# Editing a nanobody against a Streptomyces peptidase C-terminal domain protein

Our target is a peptidase C-terminal archaeal/bacterial domain-containing protein from an unclassified Streptomyces.

Target sequence: MALVGTGRVWPGRSDYYDVVLRAYVTYSIYVLPERSSVDFDVRVYDENDNLVAWDLAPDSDAACTVTPRWTGNFRIFVDSARGVGNYTISIQP

Starting nanobody, numbered sequentially along the chain: QVQLQESGGGLVQAGGSLRLSCAASGTTSNIEATGWYRQAPGKEREFVATIIRGGGTQYADSVKGRFTISRDNAKNTVYLQMNSLKPEDTAVYYCAVRDFVGRDSTDYSLYWGQGTQVTVSS

Here is the predicted structure of the unmutated complex.
């Protein structure tokens, strides 16, 4: 598992991270909050502005999976659905 | 901007089926994802299913193989077909819409419906 980054978000404001992901590998993306009271969401876009993975669950941890159809650059957004808080974001494998 | 109207809930025997509808109105051109969530009394709201603009779908493990999310673009309506219902599926079901376009935006809006009750009797 590689640590992708850390940040702080609030409702209406997002962070994003650009990562290279390999074709036909299934990645799990995790957003881990500093405090469980903040409700994070995650969104993943491919190079062509297609939304390819997301998690809109109303709990504090956000996770999604993506299996790219080609090796390329992907953009991962971290949103706050509720609350202001710090988080870490990571990808497996 | 986006208003959501859920329908199709009700009382059903275990093993039965229901189809929920989520009709969207207002400024619908920027809808990127629509999802279904549910909340049972005393529990946190949990993810059920989602469908994105391009047609891709995701499901919670607890509903895979039993529930199907679909979309009718002409009607701006998203459906949740729920088959093989179990008492543990009893909850208020909410639809939600994520309203922004593409990966270059840091802004977004999330809209929720009012919910529709699903009760599955044993």
């Amino acid at each position: 598992m590689a640590l992708v980054g850390t940040g702080r978000v609030w409702p209406g404001r997002s962070d994003y991270y650009d990562v290279v992901l390999r074709a036909y590998v299934t990645y799990s993306i995790y957003v881990l909050p500093e405090r469980s009271s903040v409700d994070f969401d995650v969104r993943v876009y491919d190079e062509n502005d297609n939304l390819v993975a997301w998690d809109l669950a109303p709990d504090s941890d956000a996770a999604c999976t993506v299996t790219p159809r080609w090796t390329g650059n992907f953009r991962i957004f971290v949103d706050s659905a509720r609350g202001v808080g710090n988080y870490t974001i990571s990808i497996q494998p | 901007q986006v208003q959501l109207q859920e329908s199709g809930g009700g009382l059903v025997q275990a093993g039965g089926s229901l189809r929920l509808s989520c009709a969207a109105s207002g400024t619908t051109s920027n809808i990127e994802a629509t999802g279904w969530y549910r909340q049972a009394p005393g529990k946190e709201r949990e993810f059920v299913a989602t469908i994105i603009r391009g047609g891709g779908t995701q499901y919670a493990d607890s509903v895979k193989g039993r529930f199907t999310i679909s979309r009718d673009n002409a009607k701006n309506t998203v459906y949740l077909q729920m088959n093989s219902l179990k008492p543990e599926d009893t909850a208020v079901y909410y639809c939600a819409v994520r309203d922004f376009v593409g990966r270059d935006s840091t802004d977004y809006s999330l809209y929720w419906g009012q919910g529709t009750q699903v009760t599955v009797s044993s």

Every structure and every effect on binding here is a computational prediction, not a measurement.

## Glu32Arg

We begin in the binder's CDR1 with Glu32Arg, which is predicted to weaken binding. The edit trades a negative side chain for a longer, positive one. Neither the start nor the variant can be placed reliably on the target, so we have no contacts to explain it, and the start remains our working design.

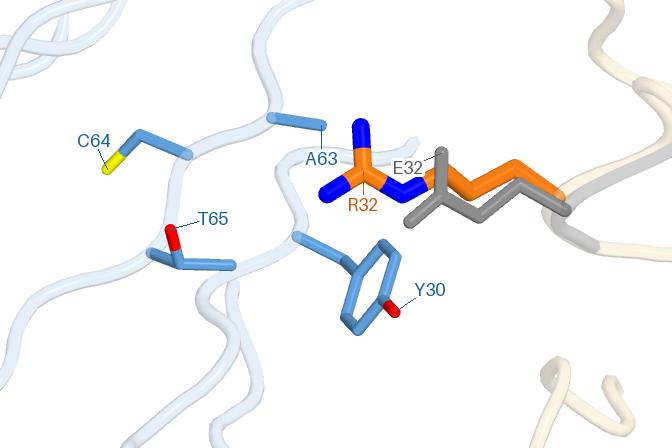
Glu32Arg, with the old binder overlaid on the new pose, shows the old side chain in gray, the new in orange, and target Tyr30, Ala63, Cys64 and Thr65 in blue. Here and below, any dashes link polar atoms that lie close in one sampled model; the text follows the consensus of the predictions, so the two can differ.

## Gly56Tyr/Arg103Gln

For Gly56Tyr/Arg103Gln, the predicted effect is negative. CDR2 exchanges a flexible glycine for a bulky ring, while CDR3 loses a positive charge. The pose is uncertain, and either edit could be responsible.

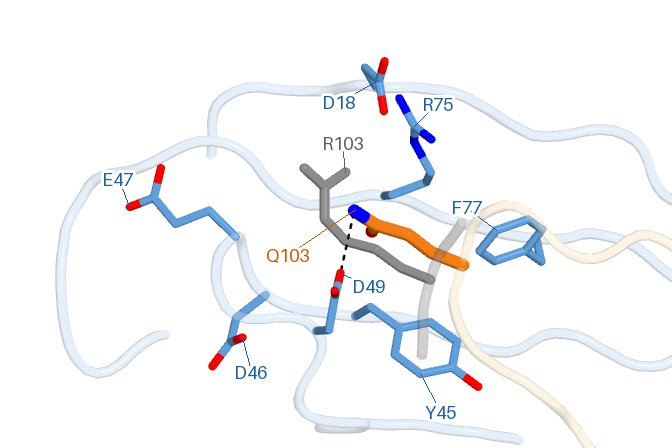
Arg103Gln is shown with target Tyr45, Asp46, Glu47, Asp49 and Arg75.

## Arg98Leu

Arg98Leu, in CDR3, is predicted to weaken binding. Leucine offers neither the charge nor the side-chain hydrogen bonds of arginine, but without a dependable pose we cannot name a lost partner.

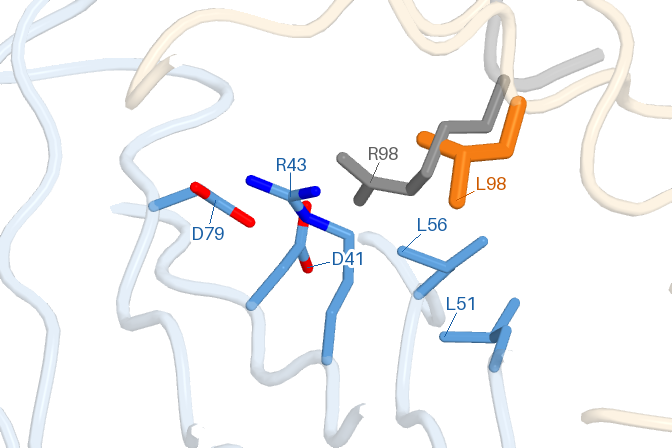
Arg98Leu appears with target Asp41, Arg43, Leu56 and Asp79.

## Gln58Met/Thr106Leu

Next comes Gln58Met/Thr106Leu, and its predicted effect is negative. Polar side chains in CDR2 and CDR3 both turn hydrophobic, and the binder's placement stays unresolved.

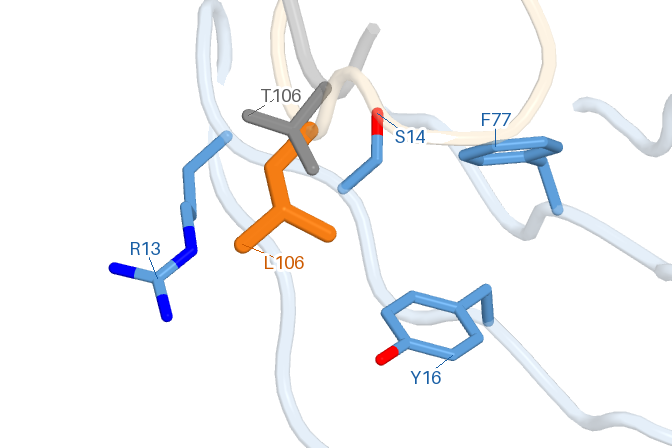
Thr106Leu is drawn with target Arg13, Ser14, Tyr16 and Phe77.

## Arg103His/Thr106Asn

Within CDR3, Arg103His/Thr106Asn is predicted to weaken binding. A long cation becomes a mostly neutral ring, and a branched alcohol becomes an amide. The modelled complex is too uncertain to tell us which matters.

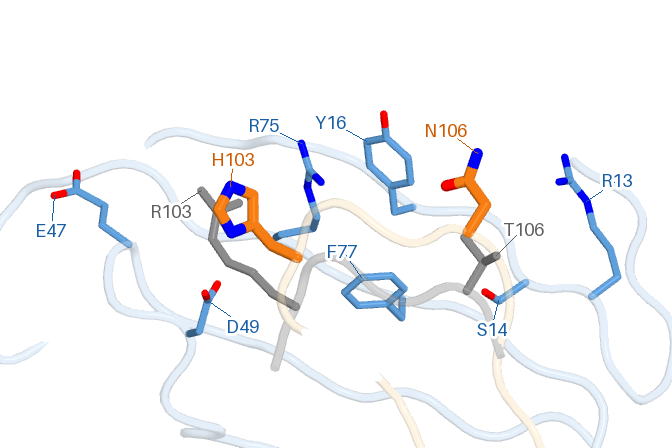
Arg103His/Thr106Asn is shown with target Arg13, Tyr16, Asp49 and Arg75.

## Asp104Gly

Asp104Gly has a negative predicted effect. It removes a charge and may loosen CDR3, although that is general chemistry with no reliable pose to support it.

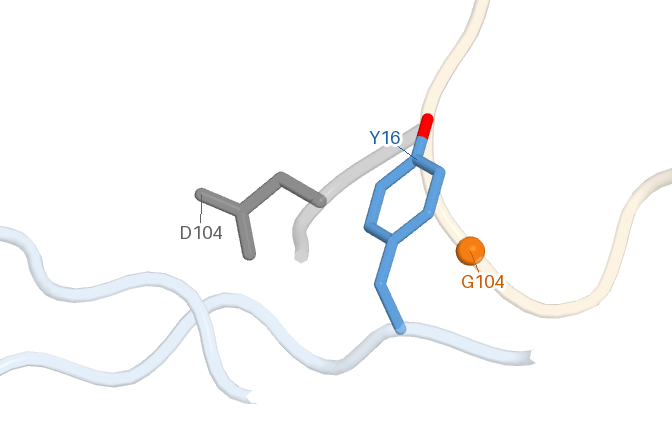
Asp104Gly appears with target Tyr16, the old binder superimposed on the new pose.

## Thr106Glu

Adding an acid to CDR3 with Thr106Glu is predicted to weaken binding. Glutamate is longer than threonine and costlier to bury, but we cannot say where it would sit.

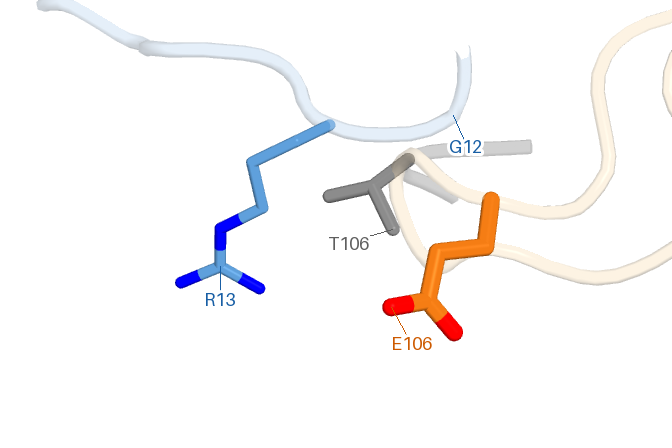
Thr106Glu is drawn with target Gly12 and Arg13, the old binder overlaid on the new pose.

## Ile52Thr/Asp107Ile

With Ile52Thr/Asp107Ile, the predicted effect is negative. CDR2 gets a smaller, more polar residue, and CDR3 swaps an acid for a hydrocarbon. There are no trustworthy contacts to interpret.

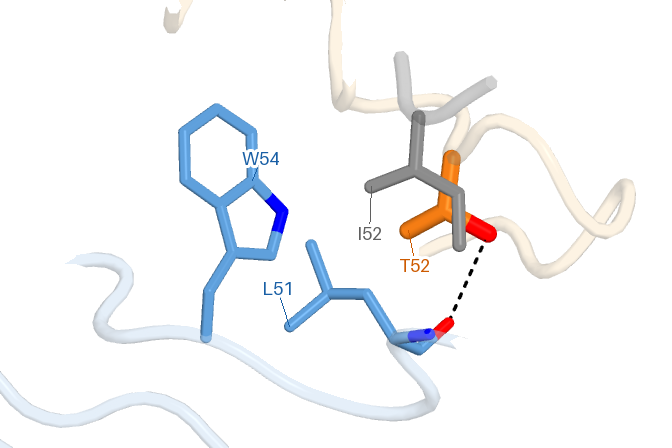
Ile52Thr is shown with target Leu51 and Trp54.

## Arg98Tyr

Arg98Tyr is predicted to weaken binding. An aromatic and an aliphatic replacement have now both fallen short at this CDR3 position. That suggests arginine's charge or reach is useful, though the pose is still in doubt.

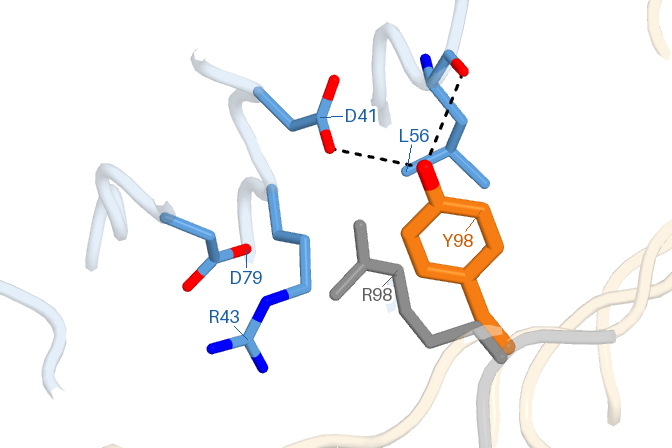
Arg98Tyr appears with target Asp41, Arg43, Leu56 and Asp79.

## Ile52Val/Gln58Ala

Trimming CDR2 with Ile52Val/Gln58Ala gives a negative predicted effect. Smaller side chains may offer less surface for packing, but no firm placement lets us check. Our working design is still the starting sequence.

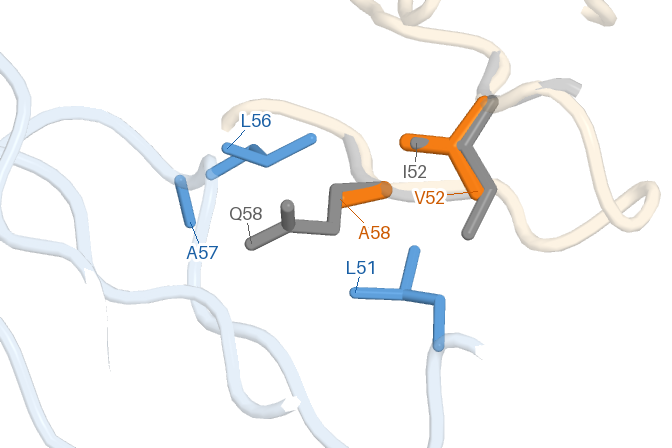
Ile52Val/Gln58Ala is drawn with target Leu51, Leu56 and Ala57, the old binder superimposed on the new pose.

## Phe100Thr/Val101Gly

Trimming CDR3 with Phe100Thr/Val101Gly is predicted to strengthen binding greatly. For the first time, we have a pose clear enough to read. Binder Thr100 rests against target Arg43, on a strand, while Gly101 makes no consistent contact with the target.

Why would less side chain help? Perhaps the phenyl ring was in the way, or perhaps glycine lets the loop bend as valine could not. The edits arrive together, so we cannot divide the credit. Both enter the working design.

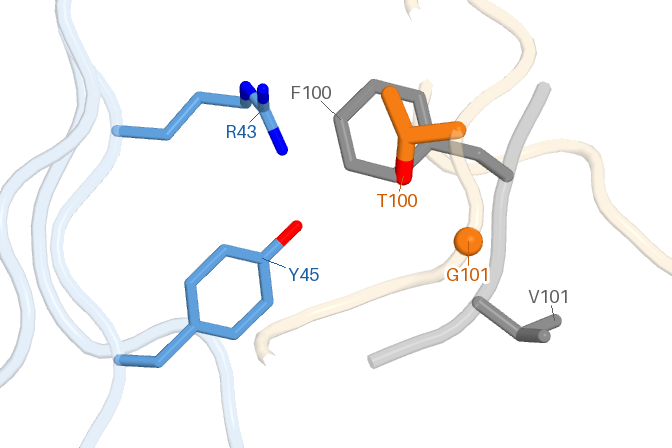
Phe100Thr/Val101Gly is shown with target Arg43 and Tyr45.

## Tyr108Ala/Leu110Ile

Further along CDR3, Tyr108Ala/Leu110Ile has a strongly negative predicted effect. In the working design, Tyr108 hydrogen-bonds to target Asp41, lies against Asp79, and pairs its backbone with that of Gly12. Binder Leu110 leans on target Ala81.

The variant no longer has a reliable pose. Losing tyrosine's ring and hydroxyl is a plausible cause, but the altered branching at position 110 could contribute. We keep neither edit.

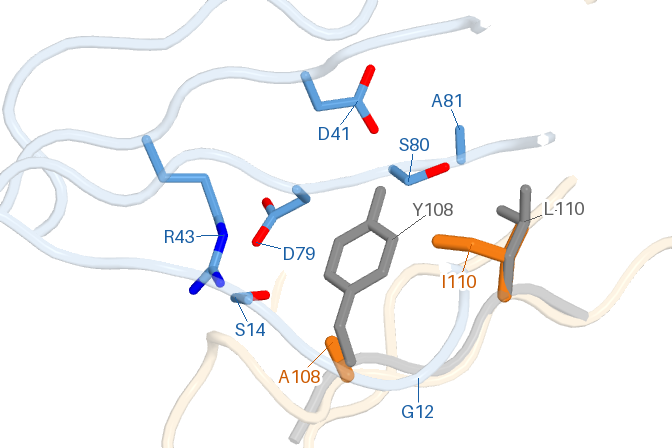
Tyr108Ala/Leu110Ile is overlaid on the earlier design's pose, with target Gly12, Asp41, Asp79 and Ala81.

## Thr106Arg/Ser109Tyr

Thr106Arg/Ser109Tyr, also in CDR3, is predicted to strengthen binding. Binder Thr106 lies against target Arg13, Ser14 and Tyr16, with a hydrogen bond to Arg13 and a backbone pairing with Ser14. Arginine keeps the packing and the pairing. It gives up the bond to Arg13, now a nearby like charge, and forms a salt bridge with target Asp15.

Meanwhile, binder Ser109 has no stable partner, whereas Tyr109 reaches target Gly12. Neighbouring Tyr108 also gains contact with target Ser80. Either edit could explain the gain, and both join the working design.

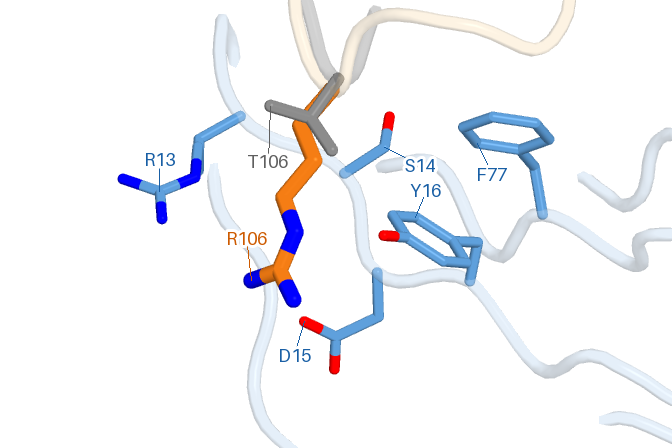
Thr106Arg appears with target Arg13, Ser14, Asp15 and Tyr16.

## Ala33Val/Tyr108Trp

Ala33Val/Tyr108Trp is predicted to weaken binding sharply. In CDR1, valine presses against target Leu56, which alanine only grazes. In CDR3, tryptophan keeps the backbone bond to target Gly12 and the packing against Asp79 and Ser80. It adds packing with Pro11 and Gly12 and a hydrogen bond to Ser14, but loses tyrosine's bond to Asp41 and its contact with Arg43.

The changes spread. Binder Arg106 gains a hydrogen bond to the backbone of target Ser14, and binder Asp107 a salt bridge with target Arg13. Yet binder Arg98 lets go of target Leu56, and binder Tyr109 leaves target Gly12. The new contacts apparently do not repay the lost ones, though we cannot blame one edit alone. The working design stands.

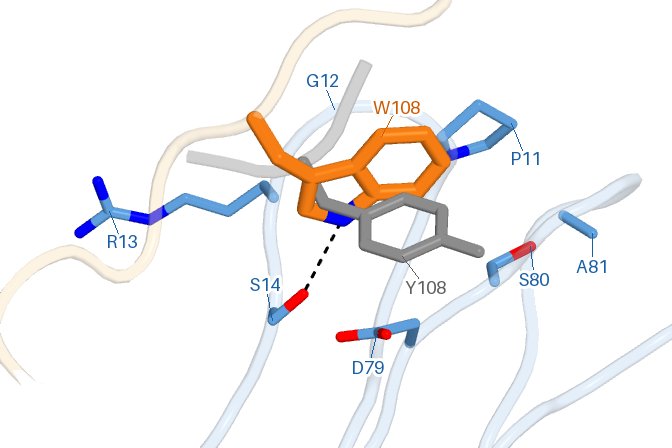
Tyr108Trp is drawn with target Pro11, Gly12, Ser14, Asp79 and Ser80.

## Leu110Val

For Leu110Val, near the end of CDR3, the predicted effect is strongly positive. Both side chains sit against target Ala81, so the local contact explains little. The differences appear elsewhere: binder Gln58 now packs against target Trp54, and binder Tyr108 against target Asp41. One reading is that the shorter, beta-branched valine lets the whole nanobody settle more snugly. We carry it into the working design.

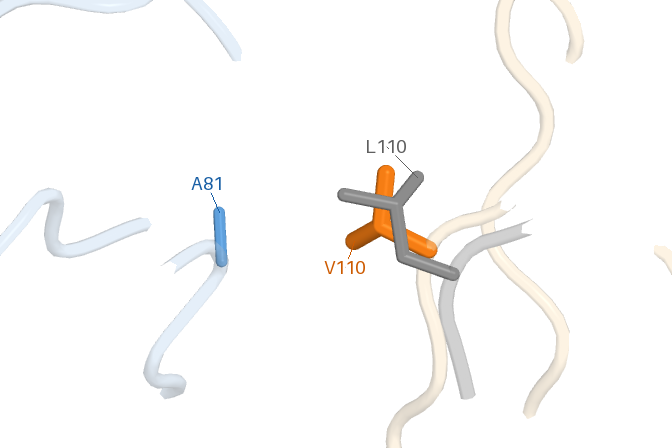
Leu110Val is shown with target Ala81.

## Arg106Gly

Arg106Gly is predicted to weaken binding. The backbone pairing with target Ser14 survives, but the packing against Arg13, Ser14 and Tyr16 disappears. Removing the like charge beside Arg13 seems not to compensate for that, and glycine may also make the loop floppier. Arginine stays.

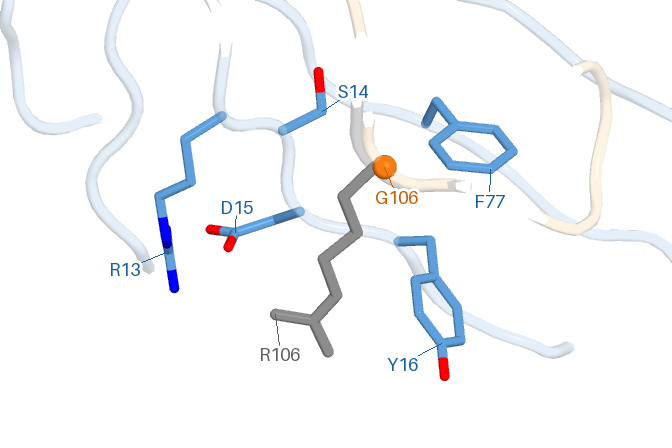
Arg106Gly appears with target Arg13, Ser14, Asp15 and Tyr16.

## Glu32Tyr

Back in CDR1, Glu32Tyr has a large negative predicted effect. Glutamate hydrogen-bonds to target Tyr45 and nestles against it and Leu51. Tyrosine keeps Leu51 but loses Tyr45, touching Arg43 and Leu56 instead.

Elsewhere, binder Thr50 gains contact with target Leu56, and binder Gln58 bonds to target Asp55 and the Leu56 backbone. But framework Tyr37 loses its hold on target Leu56 and Pro58, and binder Ile52 comes away from target Leu51. Losing the acid's hydrogen bond while adding bulk probably shifts the binder into a poorer fit, so we keep glutamate.

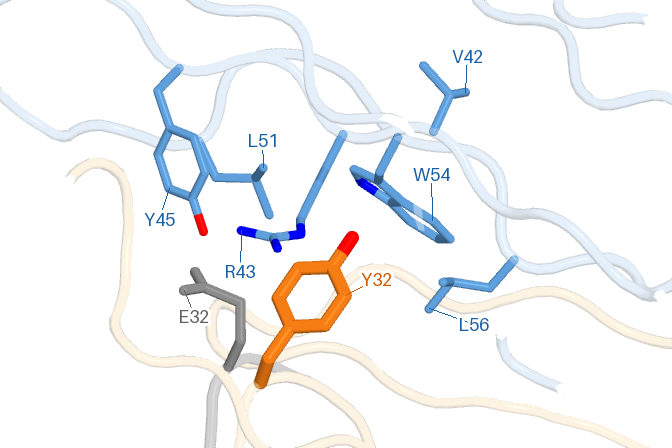
Glu32Tyr is drawn with target Arg43, Tyr45, Leu51 and Leu56.

## Asp107Glu

Asp107Glu leaves predicted binding essentially unchanged. This CDR3 aspartate only brushes target Gly12 and Arg43, and glutamate only brushes Gly12. With the charge preserved and so little contact, the extra length seems to matter little. The working design retains aspartate.

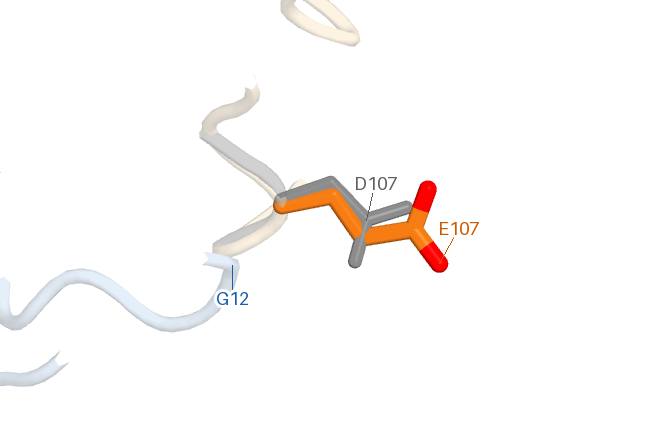
Asp107Glu is shown with target Gly12.

## Arg106Thr

Arg106Thr restores the original residue, and the predicted effect is about neutral. Threonine covers target Arg13, Ser14 and Tyr16 as arginine does, and keeps the backbone pairing with Ser14. Arginine's earlier salt bridge to Asp15 is already absent from the working design.

So packing appears to matter more here than charge. This also hints that Ser109Tyr drove the earlier paired gain, although position 110 has changed since then. We stay with arginine.

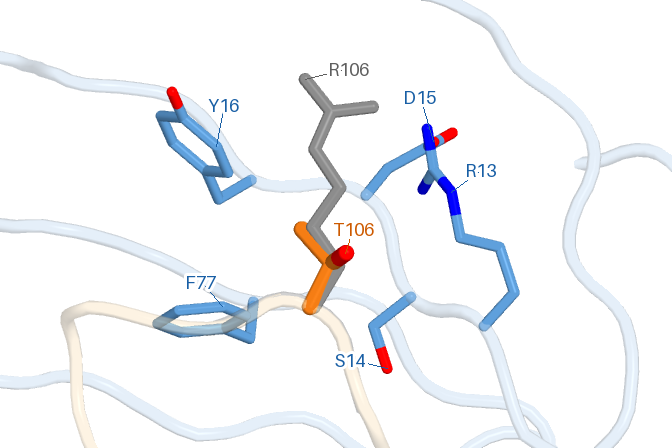
Arg106Thr appears with target Arg13, Ser14, Asp15 and Tyr16.

## Phe100Thr/Val101Gly/Thr106Arg/Ser109Tyr/Leu110Val

The best design overall carries these edits, all in CDR3. Together they are predicted to strengthen binding greatly over the start, with a confidently modelled interface.

Final sequence: QVQLQESGGGLVQAGGSLRLSCAASGTTSNIEATGWYRQAPGKEREFVATIIRGGGTQYADSVKGRFTISRDNAKNTVYLQMNSLKPEDTAVYYCAVRDTGGRDSRDYYVYWGQGTQVTVSS

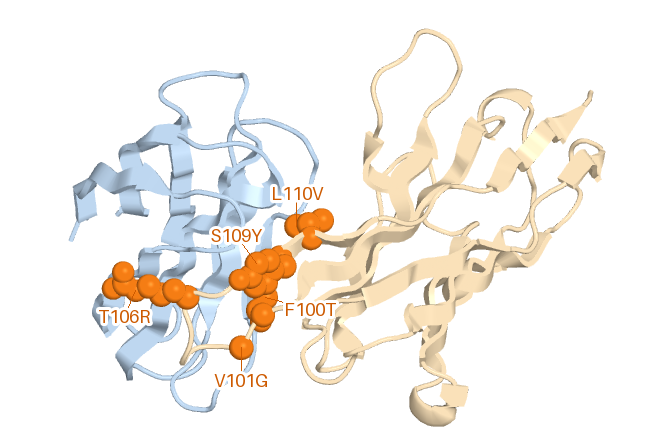
The whole final complex shows the target in pale blue and the binder in pale orange, with side chains that differ from the start as orange spheres.

So what does this target want? In CDR3, the predictions favor Arg98 and Tyr108, which meet target Asp41 with a salt bridge and a hydrogen bond, respectively. Arg98 also holds target Leu56, while Tyr108 lies against Arg43, Asp79 and Ser80. The binder backbone at 106 and 108 pairs with the target loop at Ser14 and Gly12. Around these anchors, the favored residues are the compact Thr100 and Gly101 as a pair, arginine or threonine at 106, probably tyrosine at 109, and valine at 110. Either acid serves at 107.

Across the rest of the site, the predictions favor keeping binder Glu32 bonded to target Tyr45, hydrophobic Ile52 against target Leu51 and Trp54, and polar Gln58 bonded to that same tryptophan. Binder Arg53 and Arg103 engage target Asp49, while the framework aromatics Tyr37 and Phe47 cover the target loop from Leu56 to Pro58. Apart from Glu32, none of these is tested by an edit of its own.

Finally, the predictions argue against arginine or tyrosine at 32, leucine or tyrosine at 98, and glycine at 104 or 106. On the evidence of paired edits, they also discourage shrinking or enlarging Tyr108. They favor a compact CDR3 with its polar anchors intact over extra bulk that gains contacts at those anchors' expense.